Design review: a nanobody against a clan AA aspartic protease from Planctomycetales

The target is a clan AA aspartic protease from Planctomycetales, and the sequence used may be only one domain of it. Aspartic proteases cut peptide chains with the help of aspartate side chains. The binder is a nanobody of 116 residues, numbered sequentially along the chain shown, not by an antibody scheme. All structures and binding outcomes described here were computed, and none has been tested in the laboratory.

Target sequence: MIGYVDEKLRALVPIRIASPGSYSFQPCWAWVDTAFNGTVVLPRSIAESLQLPMESSADAVLADGTIVAMETFRCQIEWLGGTYETQIVTNEGEYPLLGTMLLSGKCLTIDCVSRNVSIR

Starting nanobody sequence: QVQLVESGGGLVRTGGSLRLSCAASGSIKKIVMWKWYRQAPGLQREWIATIQSDGSTNYASSVEGRFTGSRENEETVYLYLNNLEPEDTAVYYCEVIDKVTAEAYWGQGTQVTVSS

Here is the predicted structure of the unmutated complex.
Amino acid sequence: MIGYVDEKLRALVPIRIASPGSYSFQPCWAWVDTAFNGTVVLPRSIAESLQLPMESSADAVLADGTIVAMETFRCQIEWLGGTYETQIVTNEGEYPLLGTMLLSGKCLTIDCVSRNVSIR
Amino acid sequence: QVQLVESGGGLVRTGGSLRLSCAASGSIKKIVMWKWYRQAPGLQREWIATIQSDGSTNYASSVEGRFTGSRENEETVYLYLNNLEPEDTAVYYCEVIDKVTAEAYWGQGTQVTVSS
Repeated sequence: MIGYVDEKLRALVPIRIASPGSYSFQPCWAWVDTAFNGTVVLPRSIAESLQLPMESSADAVLADGTIVAMETFRCQIEWLGGTYETQIVTNEGEYPLLGTMLLSGKCLTIDCVSRNVSIR
Repeated sequence: QVQLVESGGGLVRTGGSLRLSCAASGSIKKIVMWKWYRQAPGLQREWIATIQSDGSTNYASSVEGRFTGSRENEETVYLYLNNLEPEDTAVYYCEVIDKVTAEAYWGQGTQVTVSS
């Protein structure tokens, strides 16, 4: 077992997060989001507490063609014995979101009866 | 350092009962879930029960109706094993999930042996 299904039926898995170049990783639970195709999205509070450096402002094109500027940040993520240097955006959620890029090549099982989350 | 201690195992005849306990101590911050597993010789570890911090419980079909989990306090849970059968012979393990440390911890296990 790697994680658990909480009382709101969110599948939570453990990750660790650090500022670039730091060896001081902060543990947290991340909410698996199969509709998100990146690595992670971090709550703003976590990004601020780790003082993550803003990587750049990048333009994003919305479905209606509107261009918006999005702040991105750089961090390190420890997940399943691997370390990933990545750009992320922030949200106002309780948990980081874990996207499908970190699920590639893995078999994730979410069992709402046992409340087990496992990966092989 | 976190320590989990399962206890209450032993030798019992078919149809008998045991009460297992799982007690957590040390640097645990906030337990949100206890899980019970068992492992018979030569078999894979099998999930059997989950006890959440709000007292709700779930059971594997193999033990439902015979085993009952309960929360004693924030650090201790029980598993009542009733109407035991030889197929229930296994080492029983407790696992806890700490919300703050983002870790799961395991105990060393307690042996249950059911004789015919």

The site combines the target's first residues (M1, Y4, V5, E7), a middle patch (P14, R16, P27, C28, W29), Y95 in a loop, and a stretch near the end of the chain (V113 to N116). It offers aromatic rings, prolines and exposed backbone, with arginines and glutamates close by. In the starting model, the binder's V32 and M33 packed against target Y4, and K35 reached M1, R115 and N116. W47 lay on V113 and S114, and T50 bonded to the backbone of S114. In CDR3, I97 and A102 covered W29, while K99 formed a salt bridge with target E94. Each candidate below carried two substitutions and was compared with the reference, meaning the best design up to that point.

1. The first candidate combined K99E and A104S, both in CDR3. The pair was predicted to be strongly harmful, and the reference stayed as it was. K99 had paired with target E94 and held the backbone of W29 through its own backbone, while A104 only grazed M1. With both changes, no reliable placement on the target was predicted. Reversing the charge beside E94 probably cost the salt bridge, but the share of A104S is unknown.

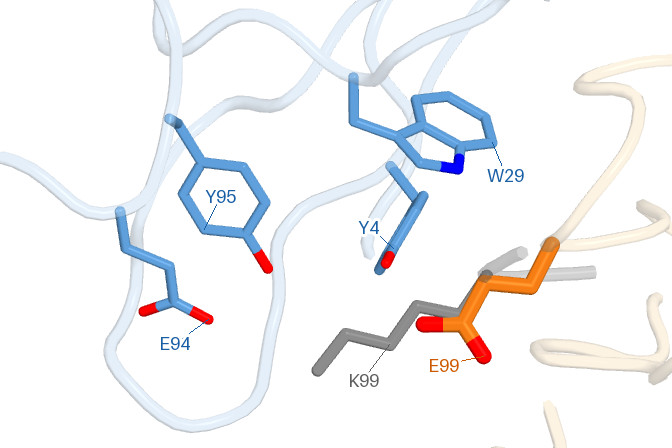
K99E on the binder near target Y4, W29, E94 and Y95, with the old side chain in gray, the new one in orange and the target's residues in blue. Dashes in these pictures mark polar contacts in a single prediction; the text counts only contacts that most of the models share.

2. The second candidate again carried K99E, this time with T101E, two positions further along CDR3. This pair was predicted to be helpful, and it became the new reference. E99 kept the backbone bond to W29 and gained hydrogen bonds to target Y4 and Y95. E101 touched P27 only lightly, as T101 had. The new polar contacts to two tyrosines may have made up for the lost salt bridge. K99E had now appeared in two candidates with opposite outcomes, so its effect seems to depend on its partner.

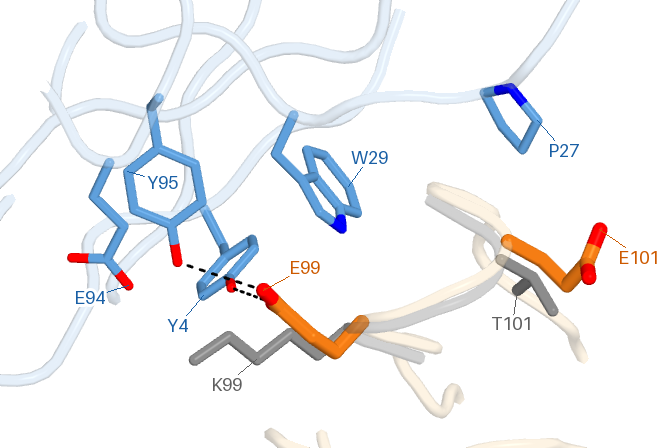
K99E and T101E on the binder near target Y4, P27, W29, E94 and Y95.

3. The next candidate paired N58W in CDR2 with D98F in CDR3. It was predicted to be strongly harmful and was not carried forward. N58 had made slight contact with V113 and R115, and D98 had bonded to the W29 backbone through its own backbone. The model no longer gave a trustworthy pose, so no new contacts can be described. Two bulky aromatic rings may simply have been too large for these places, though the pair does not show which one mattered more.

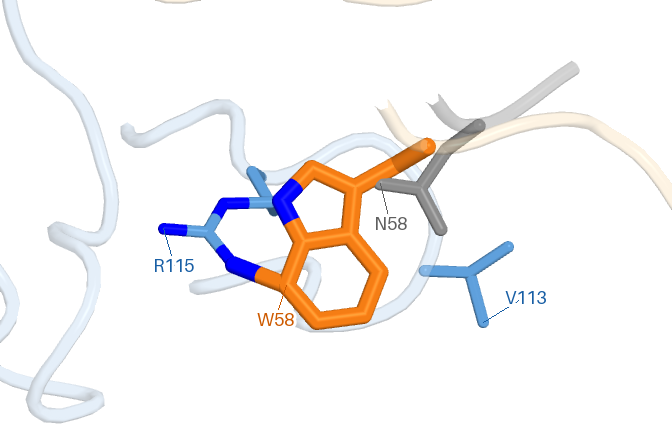
N58W on the binder near target V113 and R115.

4. N58W returned, now beside E103W in CDR3. The pair was predicted to be harmful, less severely than the previous one, and the reference was kept. W58 did pack on target R115, but T50 lost its own packing there. W103 made the same light contact with R16 and W29 as E103 had, and A102 gained a backbone bond to R16. One possible reason is that replacing E103 removed a negative charge near the positive R16.

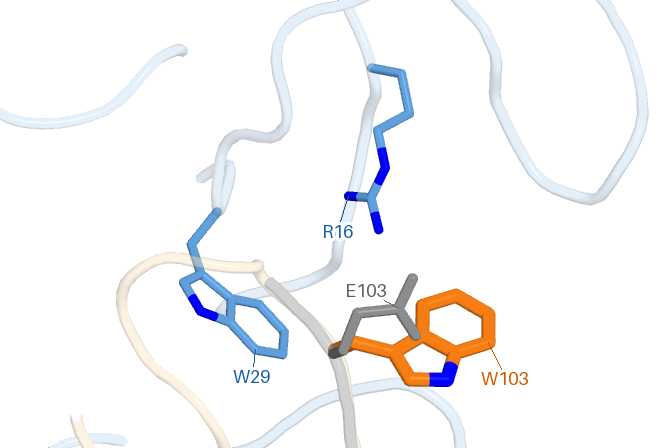
E103W on the binder near target R16 and W29.

5. T50S in CDR2 and E95K at the start of CDR3 came next. Together they were predicted to be harmless, with no gain to carry forward. S50 kept the bond to the S114 backbone but lost the packing on R115, as might be expected of a smaller side chain that still has its hydroxyl. Residue 95 grazed I2 before and after. Elsewhere, K35 exchanged its packing on N116 for a bond to the S114 backbone, and E99 packed on Y95 but came close to the like-charged E94.

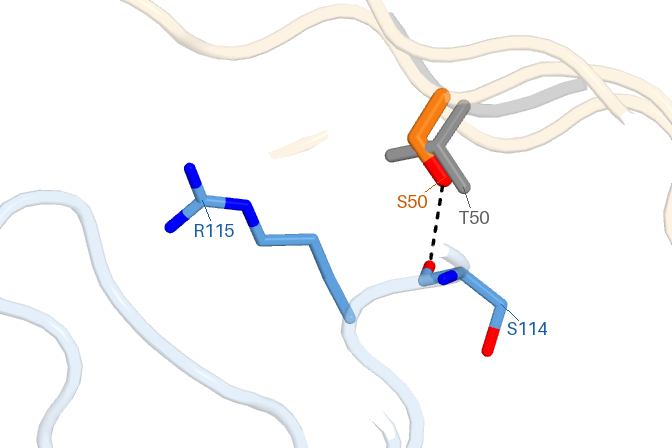
T50S on the binder near target S114 and R115.

6. E95K was tried again, with Y59R in CDR2. This candidate too was predicted to be harmless, and the reference did not change. Y59 had only brushed V113, and R59 held no lasting contact. K95 moved its light touch from I2 to N116. K35 lost packing on N116 while gaining a bond to the S114 backbone, and N58 gained one to the backbone of V113. Both substituted positions probably sat at the margin of the interface, where even a change of charge cost little.

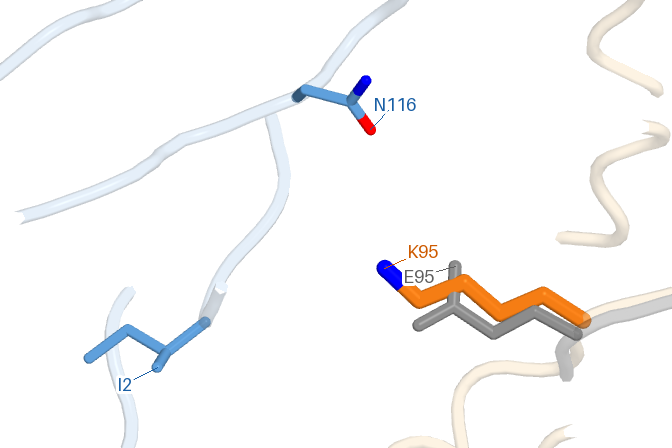
E95K on the binder near target I2 and N116.

7. E99T and A102G, both in CDR3, formed the next candidate. They were predicted to be strongly harmful, and the reference was retained. E99 had bonded to Y4 and Y95, and A102 had packed against P27, C28 and W29. The variant's placement was too uncertain for its contacts to be read. Threonine is shorter and uncharged, and glycine has no side chain to pack, so either change could have weakened the site; the pair does not separate them.

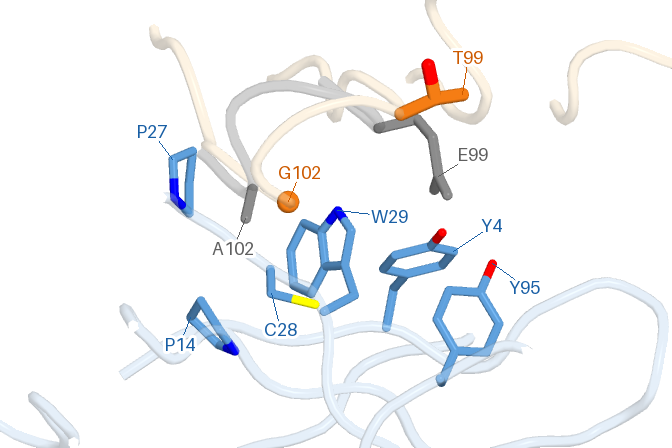
E99T and A102G, laid onto the earlier design's pose, near target Y4, P14, P27, C28, W29 and Y95.

8. Two conservative substitutions followed: V32L in CDR1 and D98E in CDR3. The outcome was nevertheless predicted to be strongly harmful, and neither was kept. L32 still packed on Y4, and E98 still held the W29 backbone through its own backbone. The recorded losses were K35's packing on N116 and E99's bond to Y4, while E99 also came close to the like-charged E94. These shifts seem too small to account for so large a drop, which remains unexplained.

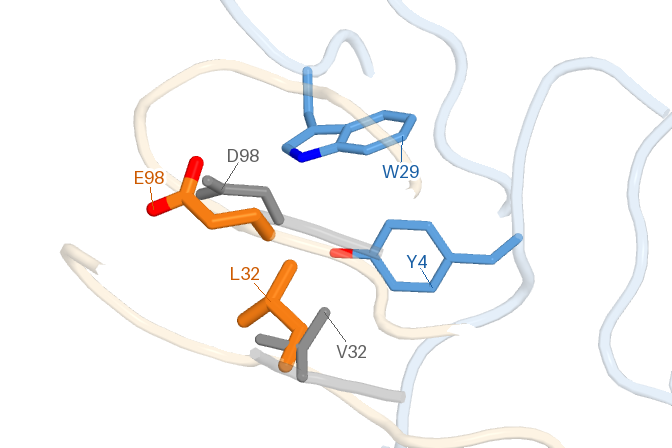
V32L and D98E on the binder near target Y4 and W29.

9. M33R in CDR1 was combined with D98S in CDR3. The candidate was predicted to be strongly harmful and was set aside. M33 had packed on Y4 and R115, and D98 had supplied its backbone bond to W29. Afterwards the model settled on no dependable pose. Arginine would bring a positive charge towards target R115, which may have been unfavorable, but D98S could also have contributed.

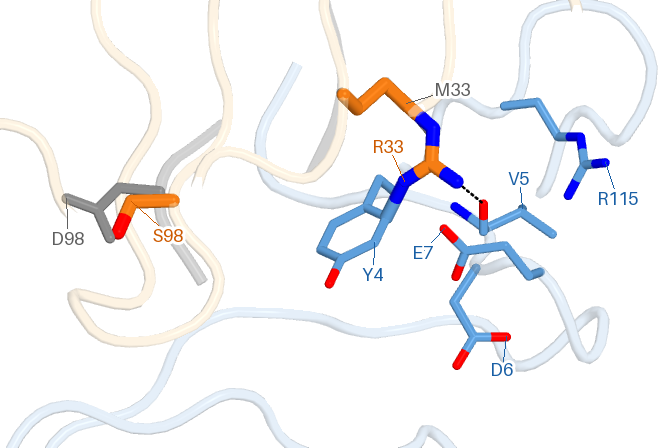
M33R and D98S on the binder near target Y4, V5, D6, E7 and R115.

10. T50K and N58D changed two CDR2 positions at once. The pair was predicted to be harmful, and the reference stood. T50 had bonded to the S114 backbone and packed on R115. K50 still packed on R115 but lost the S114 bond and placed like charges close together, a likely reason for the decline. D58 kept a light touch on R115 but not on V113, and K35 no longer packed on N116.

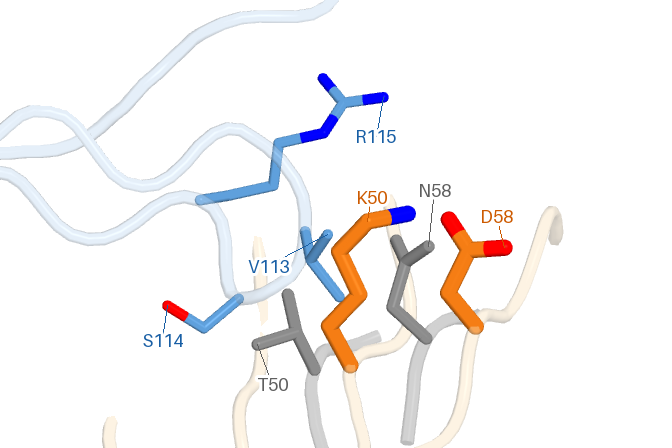
T50K and N58D on the binder near target V113, S114 and R115.

11. Q52A in CDR2 and E95I in CDR3 were introduced together. They were predicted to be helpful, and the candidate became the new reference. Q52 had lightly touched D6, E7 and R115, whereas A52 brushed only R115. I95 shifted its slight contact from I2 to M1. K35 gained packing on M1 and a bond to the S114 backbone, although T50 lost its packing on R115. Swapping a charged residue for a greasy one beside M1 may have helped, but the two substitutions were never separated.

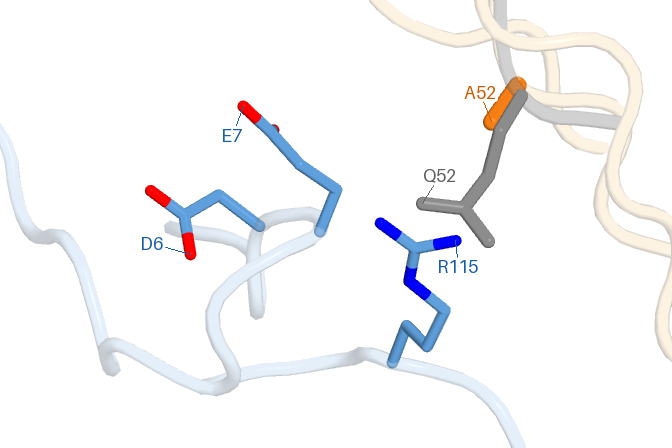
Q52A on the binder near target D6, E7 and R115.

12. T50S came back, now with E99V in CDR3. This candidate was predicted to be harmful, leaving the reference in place. S50 made the same bond to the S114 backbone as T50. V99 kept its backbone bond to W29 but lost the hydrogen bonds to Y4 and Y95, and D98 lost its backbone bond to W29. Because valine cannot form side-chain hydrogen bonds, and T50S had been harmless in an earlier pairing, E99V is the likelier cause, though not a proven one.

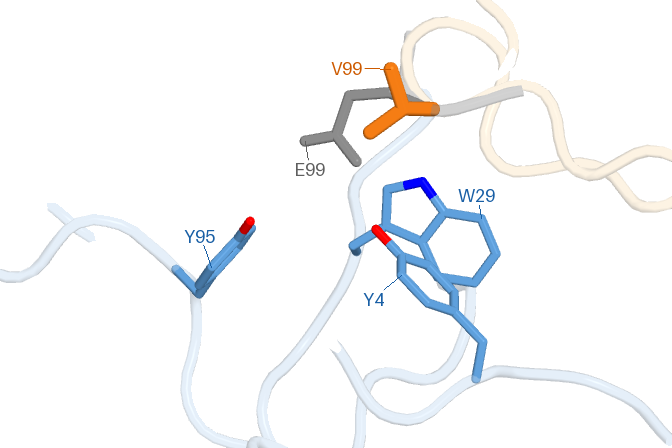
E99V on the binder near target Y4, W29 and Y95.

13. I95P and A102G, at opposite ends of the CDR3 contact region, were tried next. The pair was predicted to be strongly harmful and was dropped. I95 had touched M1 lightly, and A102 had packed on P27, C28 and W29. No believable pose remained. Proline stiffens a loop and glycine loosens it, so both may have disturbed CDR3. A102G had now failed with two different partners, which makes it suspect without isolating it.

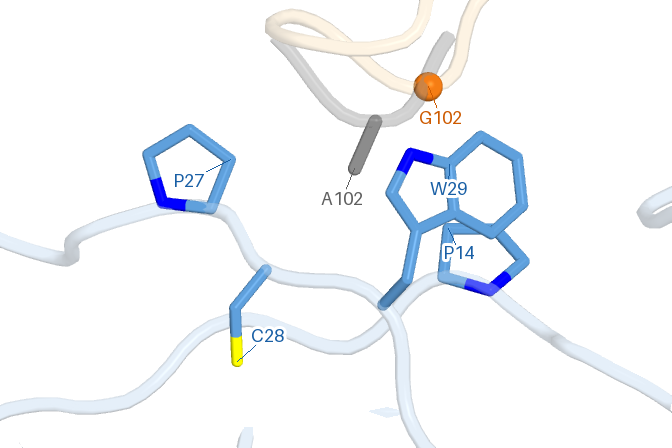
A102G on the binder near target P14, P27, C28 and W29.

14. S56R in CDR2 and E103P in CDR3 made up this candidate. It was predicted to be strongly harmful, and the reference was unchanged. S56 had hydrogen-bonded to R115, and E103 had formed a salt bridge with R16; neither replacement held a stable contact. E101 also lost its backbone bond to R16, and A102 its packing on P27. Loss of the negative charge facing R16 probably mattered, as might a second positive charge near R115.

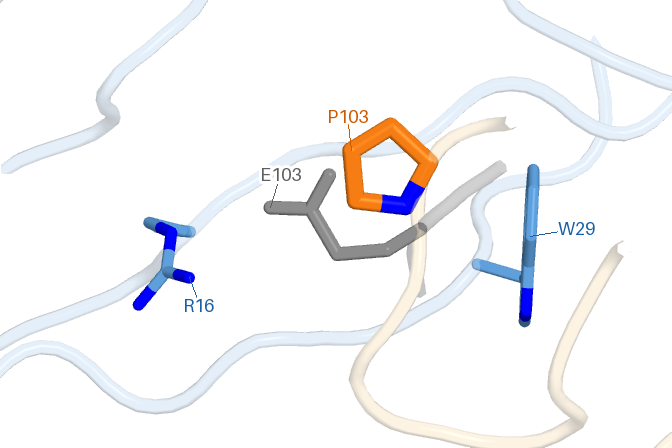
E103P on the binder near target R16 and W29.

15. K35R in CDR1 was joined by Y59L in CDR2. The two were predicted to be harmless, and the reference remained. K35 had packed on M1 and N116 and bonded to N116 and to the backbone of S114 and R115. R35 kept its contacts with N116 and the R115 backbone, and exchanged those with M1 and S114 for a bond to the G3 backbone. Residue 59 had no lasting contact either way. Keeping the positive charge probably preserved much of K35's role.

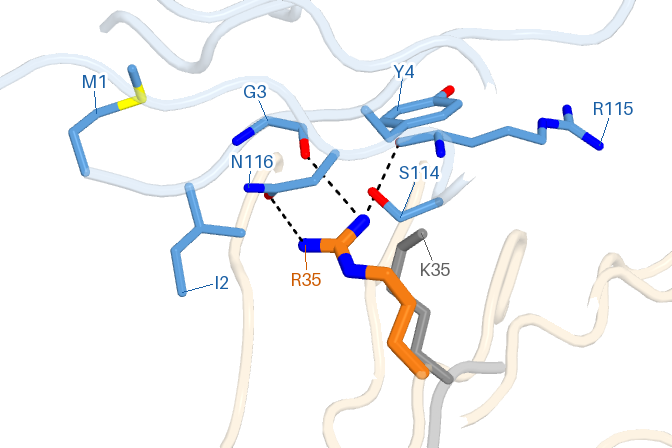
K35R on the binder near target M1, I2, G3, Y4, S114, R115 and N116.

16. The last candidate carried K35H in CDR1 and D54E in CDR2. It was predicted to be harmless, so nothing was adopted. H35 kept only the packing on M1, and the D98 backbone bond to W29 disappeared. E54 stayed close to the like-charged E7 but also packed on it, and formed a salt bridge with R115. The longer acid may have offset what the shorter residue 35 gave up.

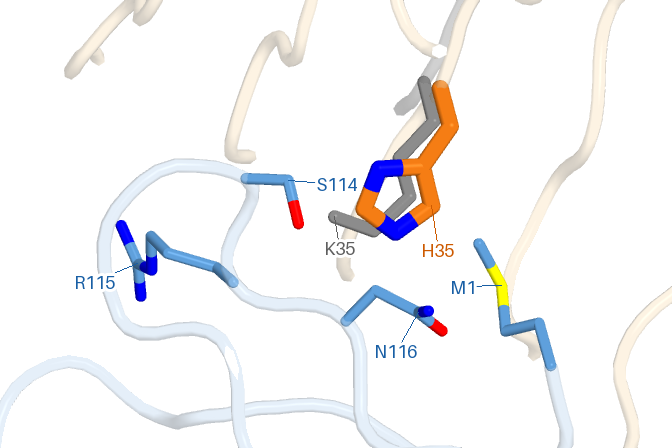
K35H on the binder near target M1, S114, R115 and N116.

The best design was therefore the one from candidate 11, carrying K99E, T101E, Q52A and E95I. It was predicted to bind far better than the starting nanobody, with a confidently modelled interface.

Final nanobody sequence: QVQLVESGGGLVRTGGSLRLSCAASGSIKKIVMWKWYRQAPGLQREWIATIASDGSTNYASSVEGRFTGSRENEETVYLYLNNLEPEDTAVYYCIVIDEVEAEAYWGQGTQVTVSS

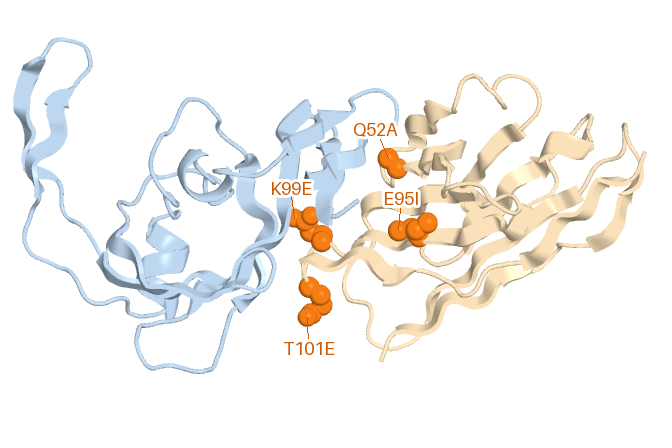
The whole final complex, with the target in pale blue, the binder in pale orange and the side chains that differ from the start as orange spheres.

For this target, the predictions favored a CDR3 that covers W29 and its neighbors while placing acids near the right partners. A glutamate at 99 can bond to Y4 and Y95, and both uncharged replacements fell in harmful pairs. A glutamate at 103 suits R16; tryptophan and proline there did no better. Position 102 appears to need a small side chain, alanine rather than glycine, against P27, C28 and W29. D98 is best left alone: phenylalanine, glutamate and serine all came in strongly harmful pairs, although its recorded contact was through the backbone and does not explain why.

In CDR1, greasy V32 and M33 suit Y4, and a positive charge at 33 is a risk near R115. Position 35 tolerated arginine and histidine in the pairs tried. In CDR2, a small hydroxyl residue at 50 suits the S114 backbone, and lysine is best avoided there. N58 gave no gain as tryptophan or aspartate, while position 59 looked permissive. Isoleucine at 95 and alanine at 52 are worth keeping together, since their separate effects are unknown.